# Designing a minibinder against a YhcG N-terminal domain-containing protein

The target, from Bacteroidales: MEKNKIQHLNITTDKLFDDIRNIIEQGRRQAYAATNQIVLLTYWHIGRRIVEEEQHGKARAQYGTRLIKTLAEQLVPKYGATFCKRNLDYFRQFYLCFNDLERLYRLQTLRPKSGM

The starting binder, 94 residues long: MTEEEKDKLKLRLIMRAAAAFMRLMEEDDEDDDDDDDDDDDDDDDDDYDLFSVLLEAAADFIEEALENGVEDPEEADAELRRRLRRVLERYRRR

Modelled complex:
């Protein structure tokens, strides 16, 4: 029993470390998933707004490319490289492909009372 | 599948595709020259359209899953992830 107490101290430290590690990792996964949803909707809205602006200036196809480049030049110094020209174009394409995303997300968050 | 089940499945699979999309933005953002000078406005080069190829693959899979139904949404999620990974591997192999 006394030898087990020494081993319990070592085992308790290992169990404590593993338990805390699992708590940290679970919290990080949950925060990552929730953050991803909010960030994704942000990118989707950015893409939508870019597409709407292109539609207003749709005299020539090249206006969309200049628009994105000009936006990136203004956004990157203020908000970081995430809003570079390439990513702004990705946001635009993402919106075009899944233009009903906001509707689907709202339906999920409303939680129907009786399933419908 | 009911309409509610289809909406839930569609949202779930879109979020899977978006996870792949967000990883691509992080990888390309660090040390890549995003402006490939070979990319002309009037060409049909598939390499500059990697993101559009990913989106098309995801949209095709999602439409198929919604029409045929799925017995296990987790397996549909995993299969979509594997399909998108194959597209990314093709891009790296040029």
């Amino acid at each position: 029993m006394e030898k087990n107490k020494i081993q319990h101290l070592n085992i308790t430290t290992d169990k404590l470390f593993d338990d805390i590690r699992n708590i940290i990792e679970q919290g990080r996964r949950q925060a990552y998933a929730a953050t991803n949803q909010i960030v994704l909707l942000t990118y989707w809205h950015i893409g939508r707004r870019i597409v709407e602006e292109e539609q207003h200036g749709k005299a020539r196809a090249q206006y969309g490319t200049r628009l994105i480049k000009t936006l990136a030049e203004q956004l990157v110094p203020k908000y970081g490289a995430t809003f570079c020209k390439r990513n702004l174009d990705y946001f635009r394409q993402f919106y075009l492909c899944f233009n009903d995303l906001e509707r689907l997300y709202r339906l999920q968050t409303l939680r129907p009372k009786s399933g419908m | 599948m009911t309409e509610e089940e289809k909406d839930k499945l569609k949202l779930r699979l879109i979020m899977r595709a978006a996870a792949a999309f967000m990883r691509l933005m992080e990888e390309d953002d660090e040390d890549d020259d995003d402006d490939d000078d070979d990319d002309d406005d009037d060409d049909d080069d598939d390499d500059y359209d990697l993101f559009s190829v990913l989106l098309e693959a995801a949209a095709d899979f999602i439409e198929e899953a919604l029409e045929n139904g799925v017995e296990d949404p987790e397996e549909a999620d995993a299969e979509l992830r594997r399909r998108l990974r194959r597209v990314l591997e093709r891009y790296r192999r040029r």

The site is mostly helical. Binder helix 1 runs from target L104 and Y105 past F94 and L40 to Y43, while helix 2 covers target Y90, Q93, F94, C97 and F98. At the edges, binder K10 and D28 form salt bridges with target D100 and R86.

All structures and all effects on binding are computed, not measured. Edits always refer to the binder, and each round builds on, and is compared with, the best design so far.

## Round 1: L11F/M22K

With L11F/M22K, predicted affinity rises. In helix 1, F11 keeps leucine's contacts with target L104, Y105 and Q108 and adds L101. K22 retains N36 and V39, reaches L40 and hydrogen-bonds to N36. A larger hydrophobe and a polar tip could each help, and both edits carry forward.

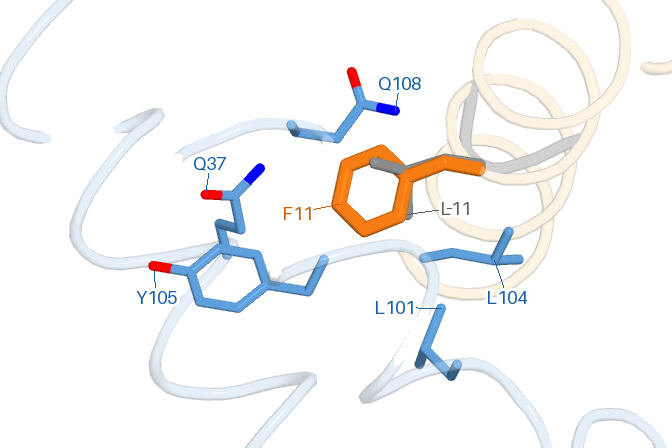
L11F near target L101, L104, Y105 and Q108, with the old side chain gray, the new one orange and target residues blue. Each close-up shows one of several predicted models, with close polar atoms joined by dashes; the text follows the consensus of the predictions, so the two can differ.

## Round 2: F11L/I14H/L55K

The predicted effect of F11L/I14H/L55K on engagement is a large reduction, and no reliable pose emerges. Binder I14 and L55 both normally touch target F94, so polar replacements plausibly disrupt a hydrophobic center.

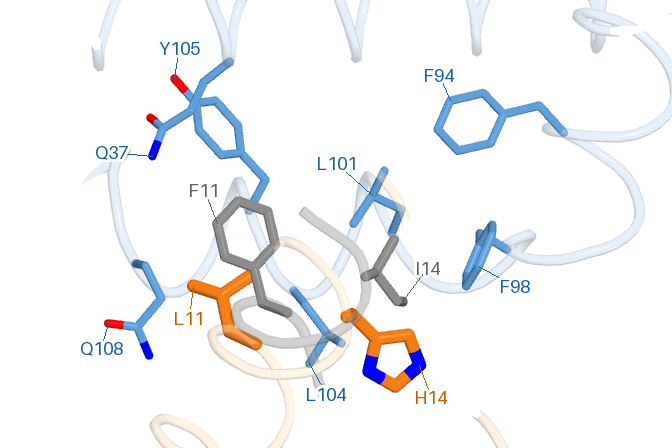
F11L and I14H near target F94, F98, L101 and L104.

## Round 3: F51T/L55E

For modelled binding, F51T/L55E is highly detrimental, leaving the binder's placement uncertain. Helix 2 gives up the ring against target Y90 and Q93 and acquires a charge where leucine met F94, which is probably costly to bury.

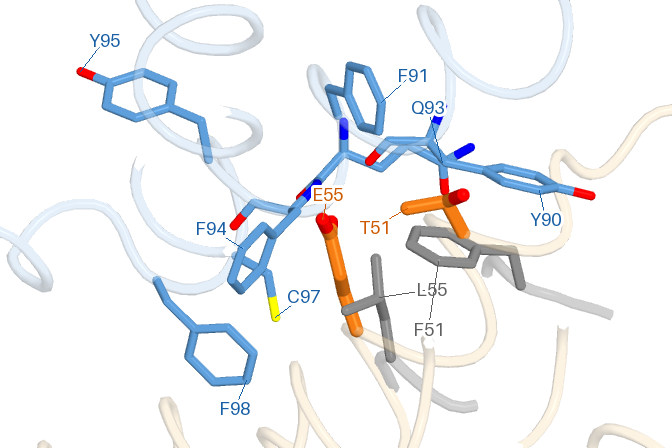
L55E and F51T, laid onto the earlier pose, near target Y90, Q93 and F94.

## Round 4: K10I/I14Y/L55M

K10I/I14Y/L55M sends predicted binding sharply downward, without a trustworthy complex. Isoleucine cannot make the salt bridge to target D100, and two central side chains change shape, so the cause is unresolved.

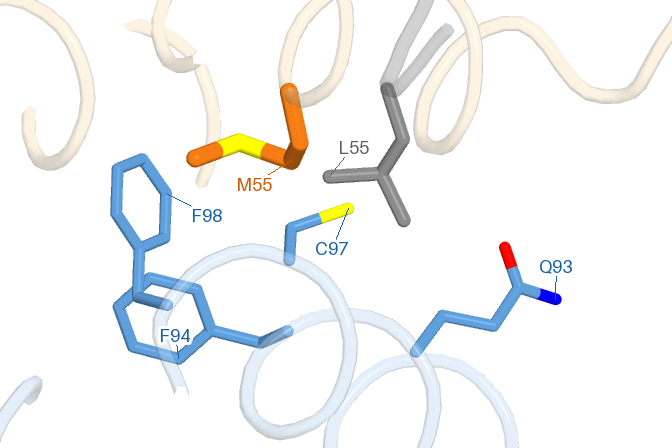
L55M near target Q93, F94, C97 and F98.

## Round 5: K10M/I14Y

Bearing K10M/I14Y, the binder is expected to bind far less strongly. M10 keeps target L104 but loses the D100 salt bridge. Y14 trades F94 for L104, and binder L55 also leaves F94. Lost charge pairing and an ill-fitting ring are both candidate causes.

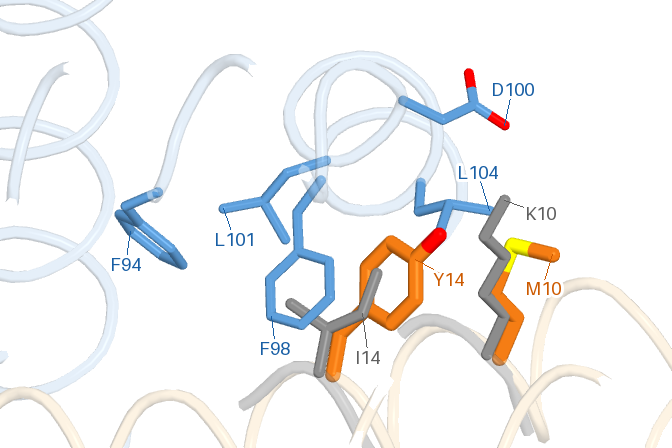
I14Y and K10M near target F94, F98, D100 and L104.

## Round 6: F11M/A19S/L55F

In simulations, the F11M/A19S/L55F variant is predicted to bind far less favorably and finds no dependable pose. Binder A19 only grazed target L40. Positions 11 and 55 stay hydrophobic, hinting that shape matters too.

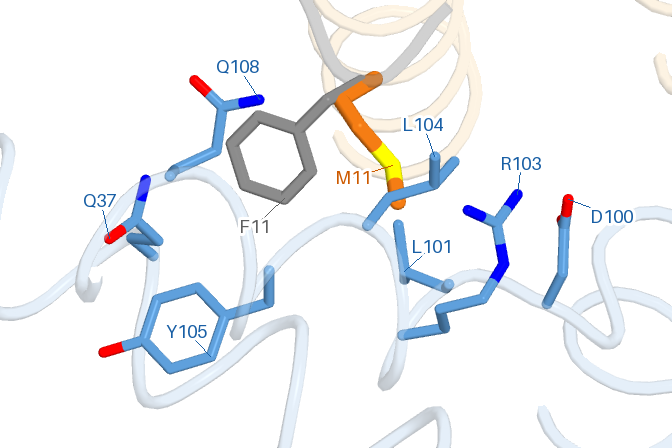
F11M, laid onto the earlier pose, near target L101, L104 and Y105.

## Round 7: E4D/L55W/A59S

With E4D/L55W/A59S, predicted affinity falls steeply. Position 4 stays off the interface, and S59 still meets target F98. W55 adds Y90 and F98, but the binder shifts and its K22 loses target N36. The bulky ring may gain local contacts at the expense of overall fit.

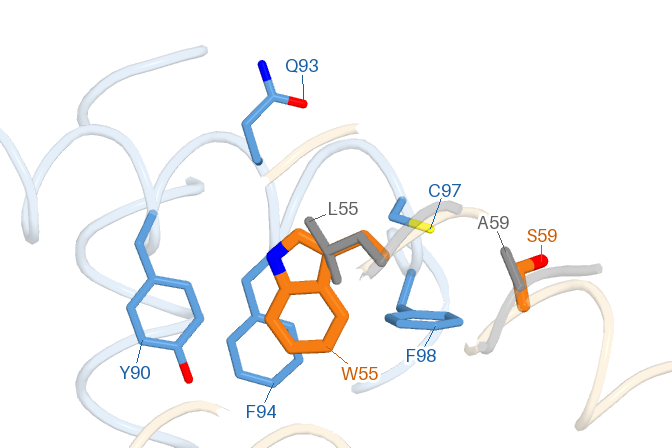
L55W and A59S near target Y90, F94, C97 and F98.

## Round 8: K8A/F51Y/A59R

The predicted effect of K8A/F51Y/A59R on engagement is an improvement. Position 8 still only brushes target Q108. Y51 keeps Y90 and exchanges Q93 for R86, a polar neighbor suited to tyrosine. R59 spans C97 as well as F98, presumably using its long aliphatic stem. Binder F21 and L55 also gain target Y90. Credit cannot be divided, and all three edits join the best design so far.

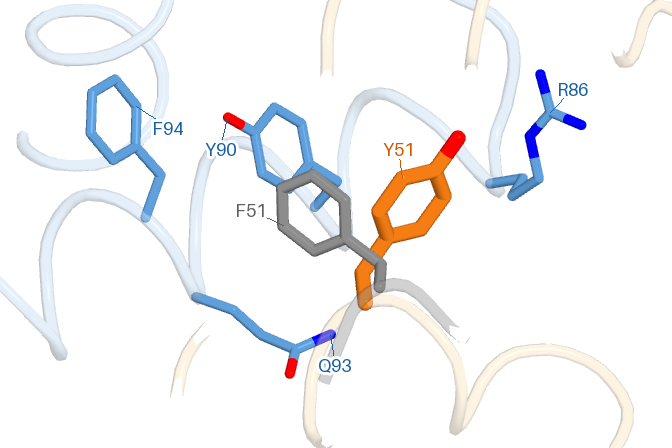
F51Y near target R86, Y90, Q93 and F94.

## Round 9: R16K/Y48R

For modelled binding, R16K/Y48R is roughly neutral and is not kept. Position 16 makes no lasting contact, and R48 loses tyrosine's contact with target R86. Binder D49 gains a hydrogen bond to target Q93 but approaches the like-charged D89, changes that may offset each other.

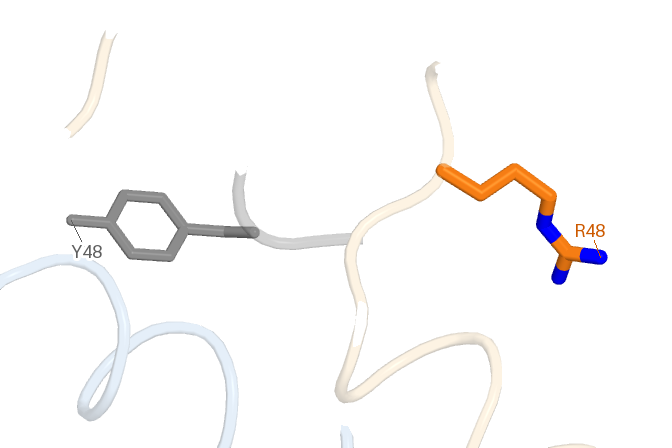
Y48R, with the old binder laid onto the new pose and no target residue close enough to draw.

## Round 10: A8H/R59M

A8H/R59M moves predicted binding far downward, with no credible placement. Histidine adds bulk beside target Q108, and methionine removes the charge beside C97 and F98. The earlier contacts do not explain so large a loss.

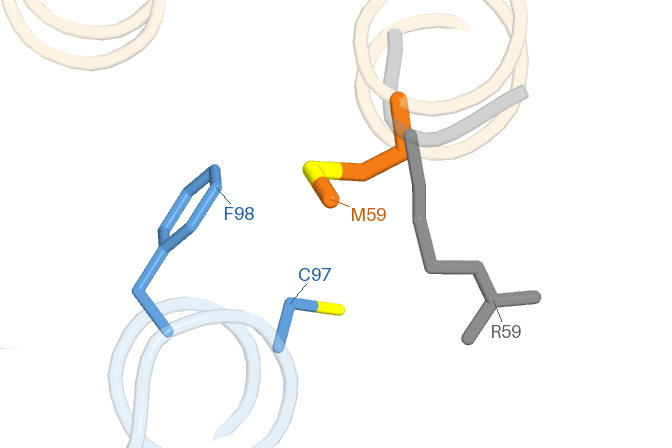
R59M near target C97 and F98.

## Round 11: D7A/I14F

Bearing D7A/I14F, the binder is expected to bind much less strongly, and its pose is unresolved. Alanine cannot keep the salt bridge that D7 now makes with target R103. Phenylalanine may also crowd the space isoleucine fills among F94, F98 and L101.

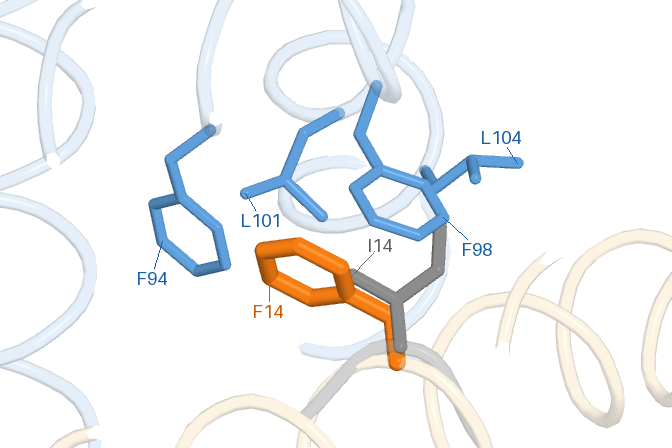
I14F near target F94, F98, L101 and L104.

## Round 12: D28E/E30F/Y48Q

In simulations, the D28E/E30F/Y48Q variant is predicted to bind about as favorably and is not adopted. Loop position 28 loses its backbone hydrogen bond to target R86, Q48 lets go of R86, and position 30 stays unengaged. Binder D49 behaves as in round 9. These R86 contacts appear dispensable.

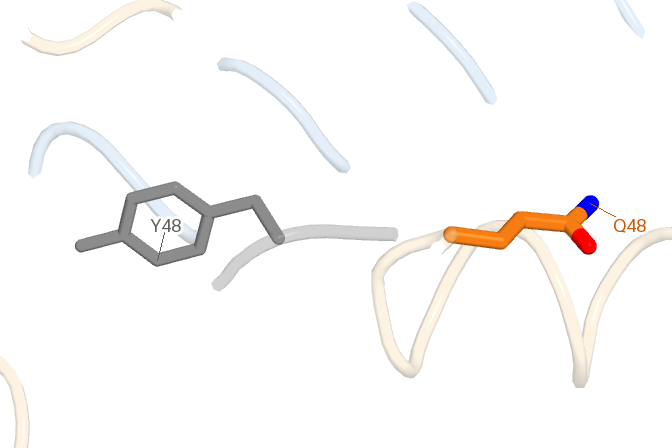
Y48Q, with the old binder laid onto the new pose and no target residue within drawing range.

## Round 13: D7W/A8N/F11I

With D7W/A8N/F11I, predicted affinity drops greatly, and the modelled arrangement is unreliable. Tryptophan cannot pair with target R103, and isoleucine probably cannot cover the patch from Q37 to Y105 as F11 does. The role of N8 is unclear.

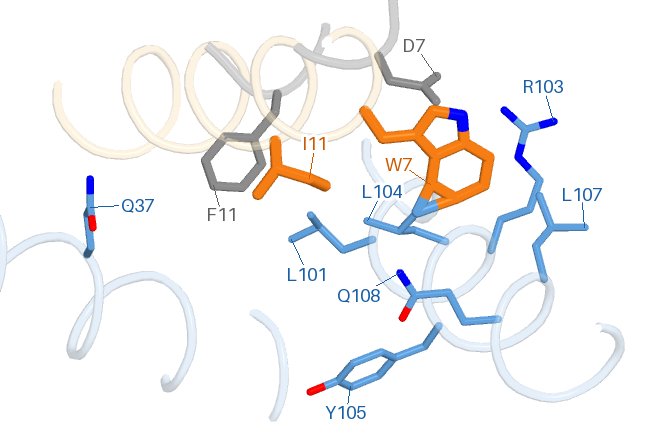
F11I and D7W near target L101, R103, L104 and Y105.

## Round 14: K22V/E30K/R59W

The predicted effect of K22V/E30K/R59W on engagement is a severe reduction. The binder shifts: position 22 leaves target V39, L40 and Y43, position 59 leaves C97 and F98, and binder L55 loses several aromatic partners. Position 30 remains unengaged, which points toward the two edits that remove long, flexible side chains from the interface.

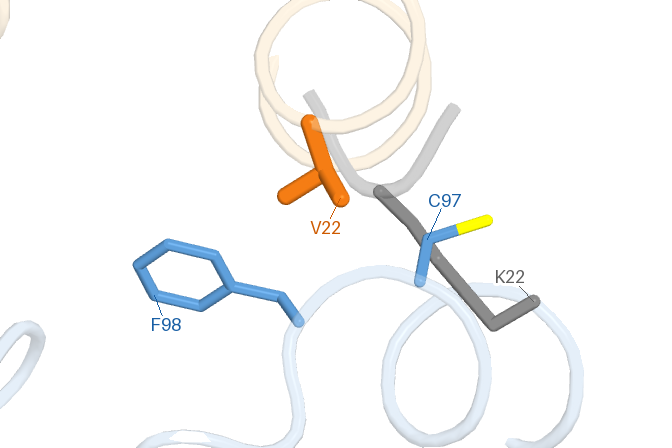
K22V, with the old binder laid onto the new pose and target C97 and F98 drawn.

## Round 15: I14V/D28N/L55M

For modelled binding, I14V/D28N/L55M is detrimental. The shorter V14 loses target F94, M55 loses F98, and N28 only skims R86. Since round 12 tolerated losing that hydrogen bond, thinner central packing is the likelier cause.

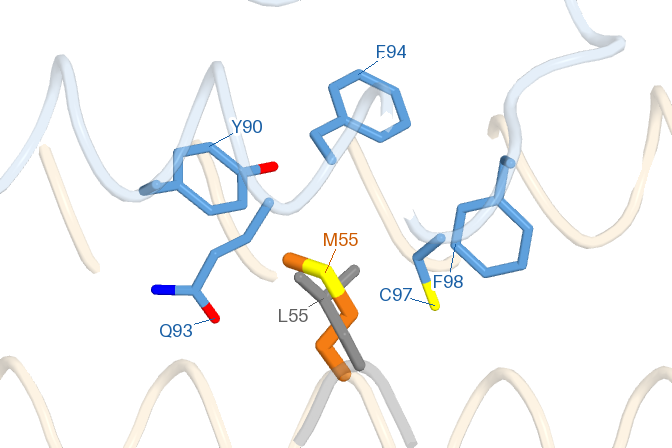
L55M near target Y90, Q93, F94, C97 and F98.

## Round 16: Y48R/L55A/E64R

Y48R/L55A/E64R takes predicted binding steeply downward. A55 keeps only target C97, losing Y90, Q93, F94 and F98, and binder M25 loses Y43 and F91. Y48R was tolerated in round 9 and position 64 makes no lasting contact, so the truncated leucine is the main suspect.

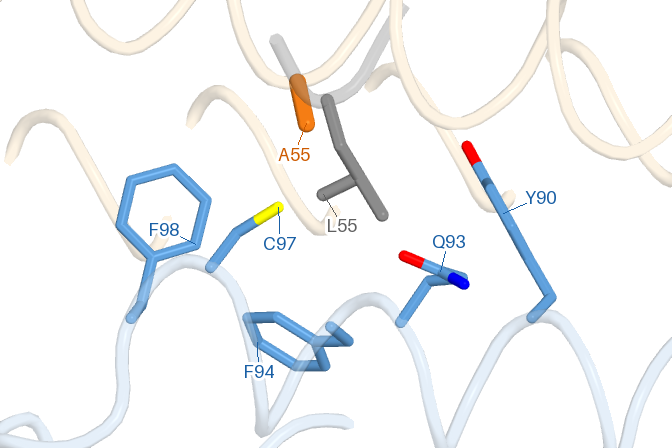
L55A near target Y90, F94, C97 and F98.

## Round 17: K10L/I14V/Y51W

Bearing K10L/I14V/Y51W, the binder is expected to bind far less strongly. L10 forfeits the salt bridge to target D100, V14 again misses F94, and W51 swaps R86 for Q93. Binder L55 also loses Y90 and F94, suggesting a loosened center.

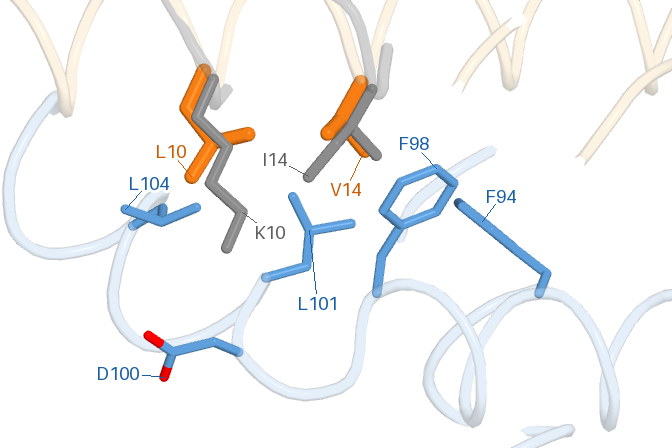
I14V and K10L near target F94, F98, D100 and L101.

## Round 18: M15F/E30V/Y48V

In simulations, the M15F/E30V/Y48V variant is predicted to bind less favorably, although binder D28 gains a salt bridge to target R86. F15 keeps Q37 and L40 but loses L41 and L101, and V48 leaves R86. Positions 30 and 48 accepted other edits, so the rigid ring probably fits worse than flexible methionine.

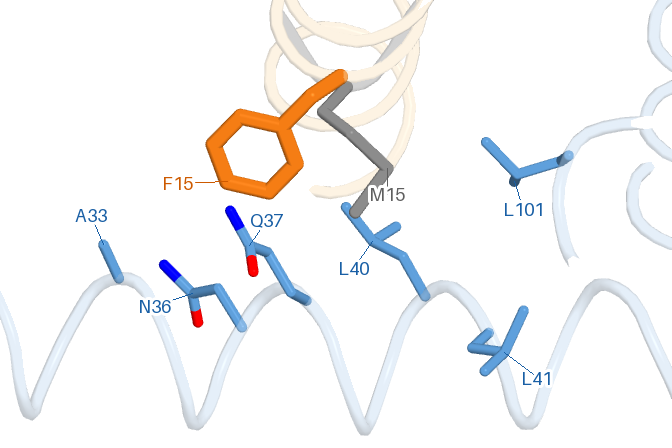
M15F near target Q37, L40, L41 and L101.

## The best design overall

The round 8 design carries K8A/L11F/M22K/F51Y/A59R. It is predicted to bind far better than the start, with a confidently modelled interface.

Its sequence: MTEEEKDALKFRLIMRAAAAFKRLMEEDDEDDDDDDDDDDDDDDDDDYDLYSVLLEAARDFIEEALENGVEDPEEADAELRRRLRRVLERYRRR

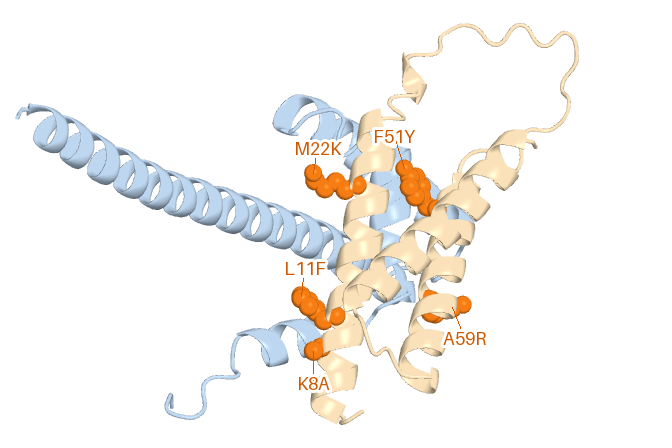
The final complex, with the target pale blue, the binder pale orange and side chains that differ from the start as orange spheres.

## What this target wants from a binder

The predictions favor medium-sized, branched hydrophobes at the center: binder I14 against target F94, F98 and L101, and L55 against the stretch from Y90 to F98. Every variant altering either fares worse, although always with other edits present.

Around this center, they favor phenylalanine at binder position 11 for target L101, L104 and Y105, flexible methionine at 15 for L40 and L41, and tyrosine at 51 for R86 and Y90. Long side chains with charged tips appear to suit positions 22 and 59. Binder A18, F21, M25 and I62 add nonpolar contacts but are untested.

At the rim, the predictions favor keeping binder D7 and K10 paired with target R103 and D100. Binder positions 16, 28, 30 and 48 look more permissive. The changes to avoid are charges, aromatic rings or shorter side chains at 14 and 55, and nonpolar replacements for those two salt bridges.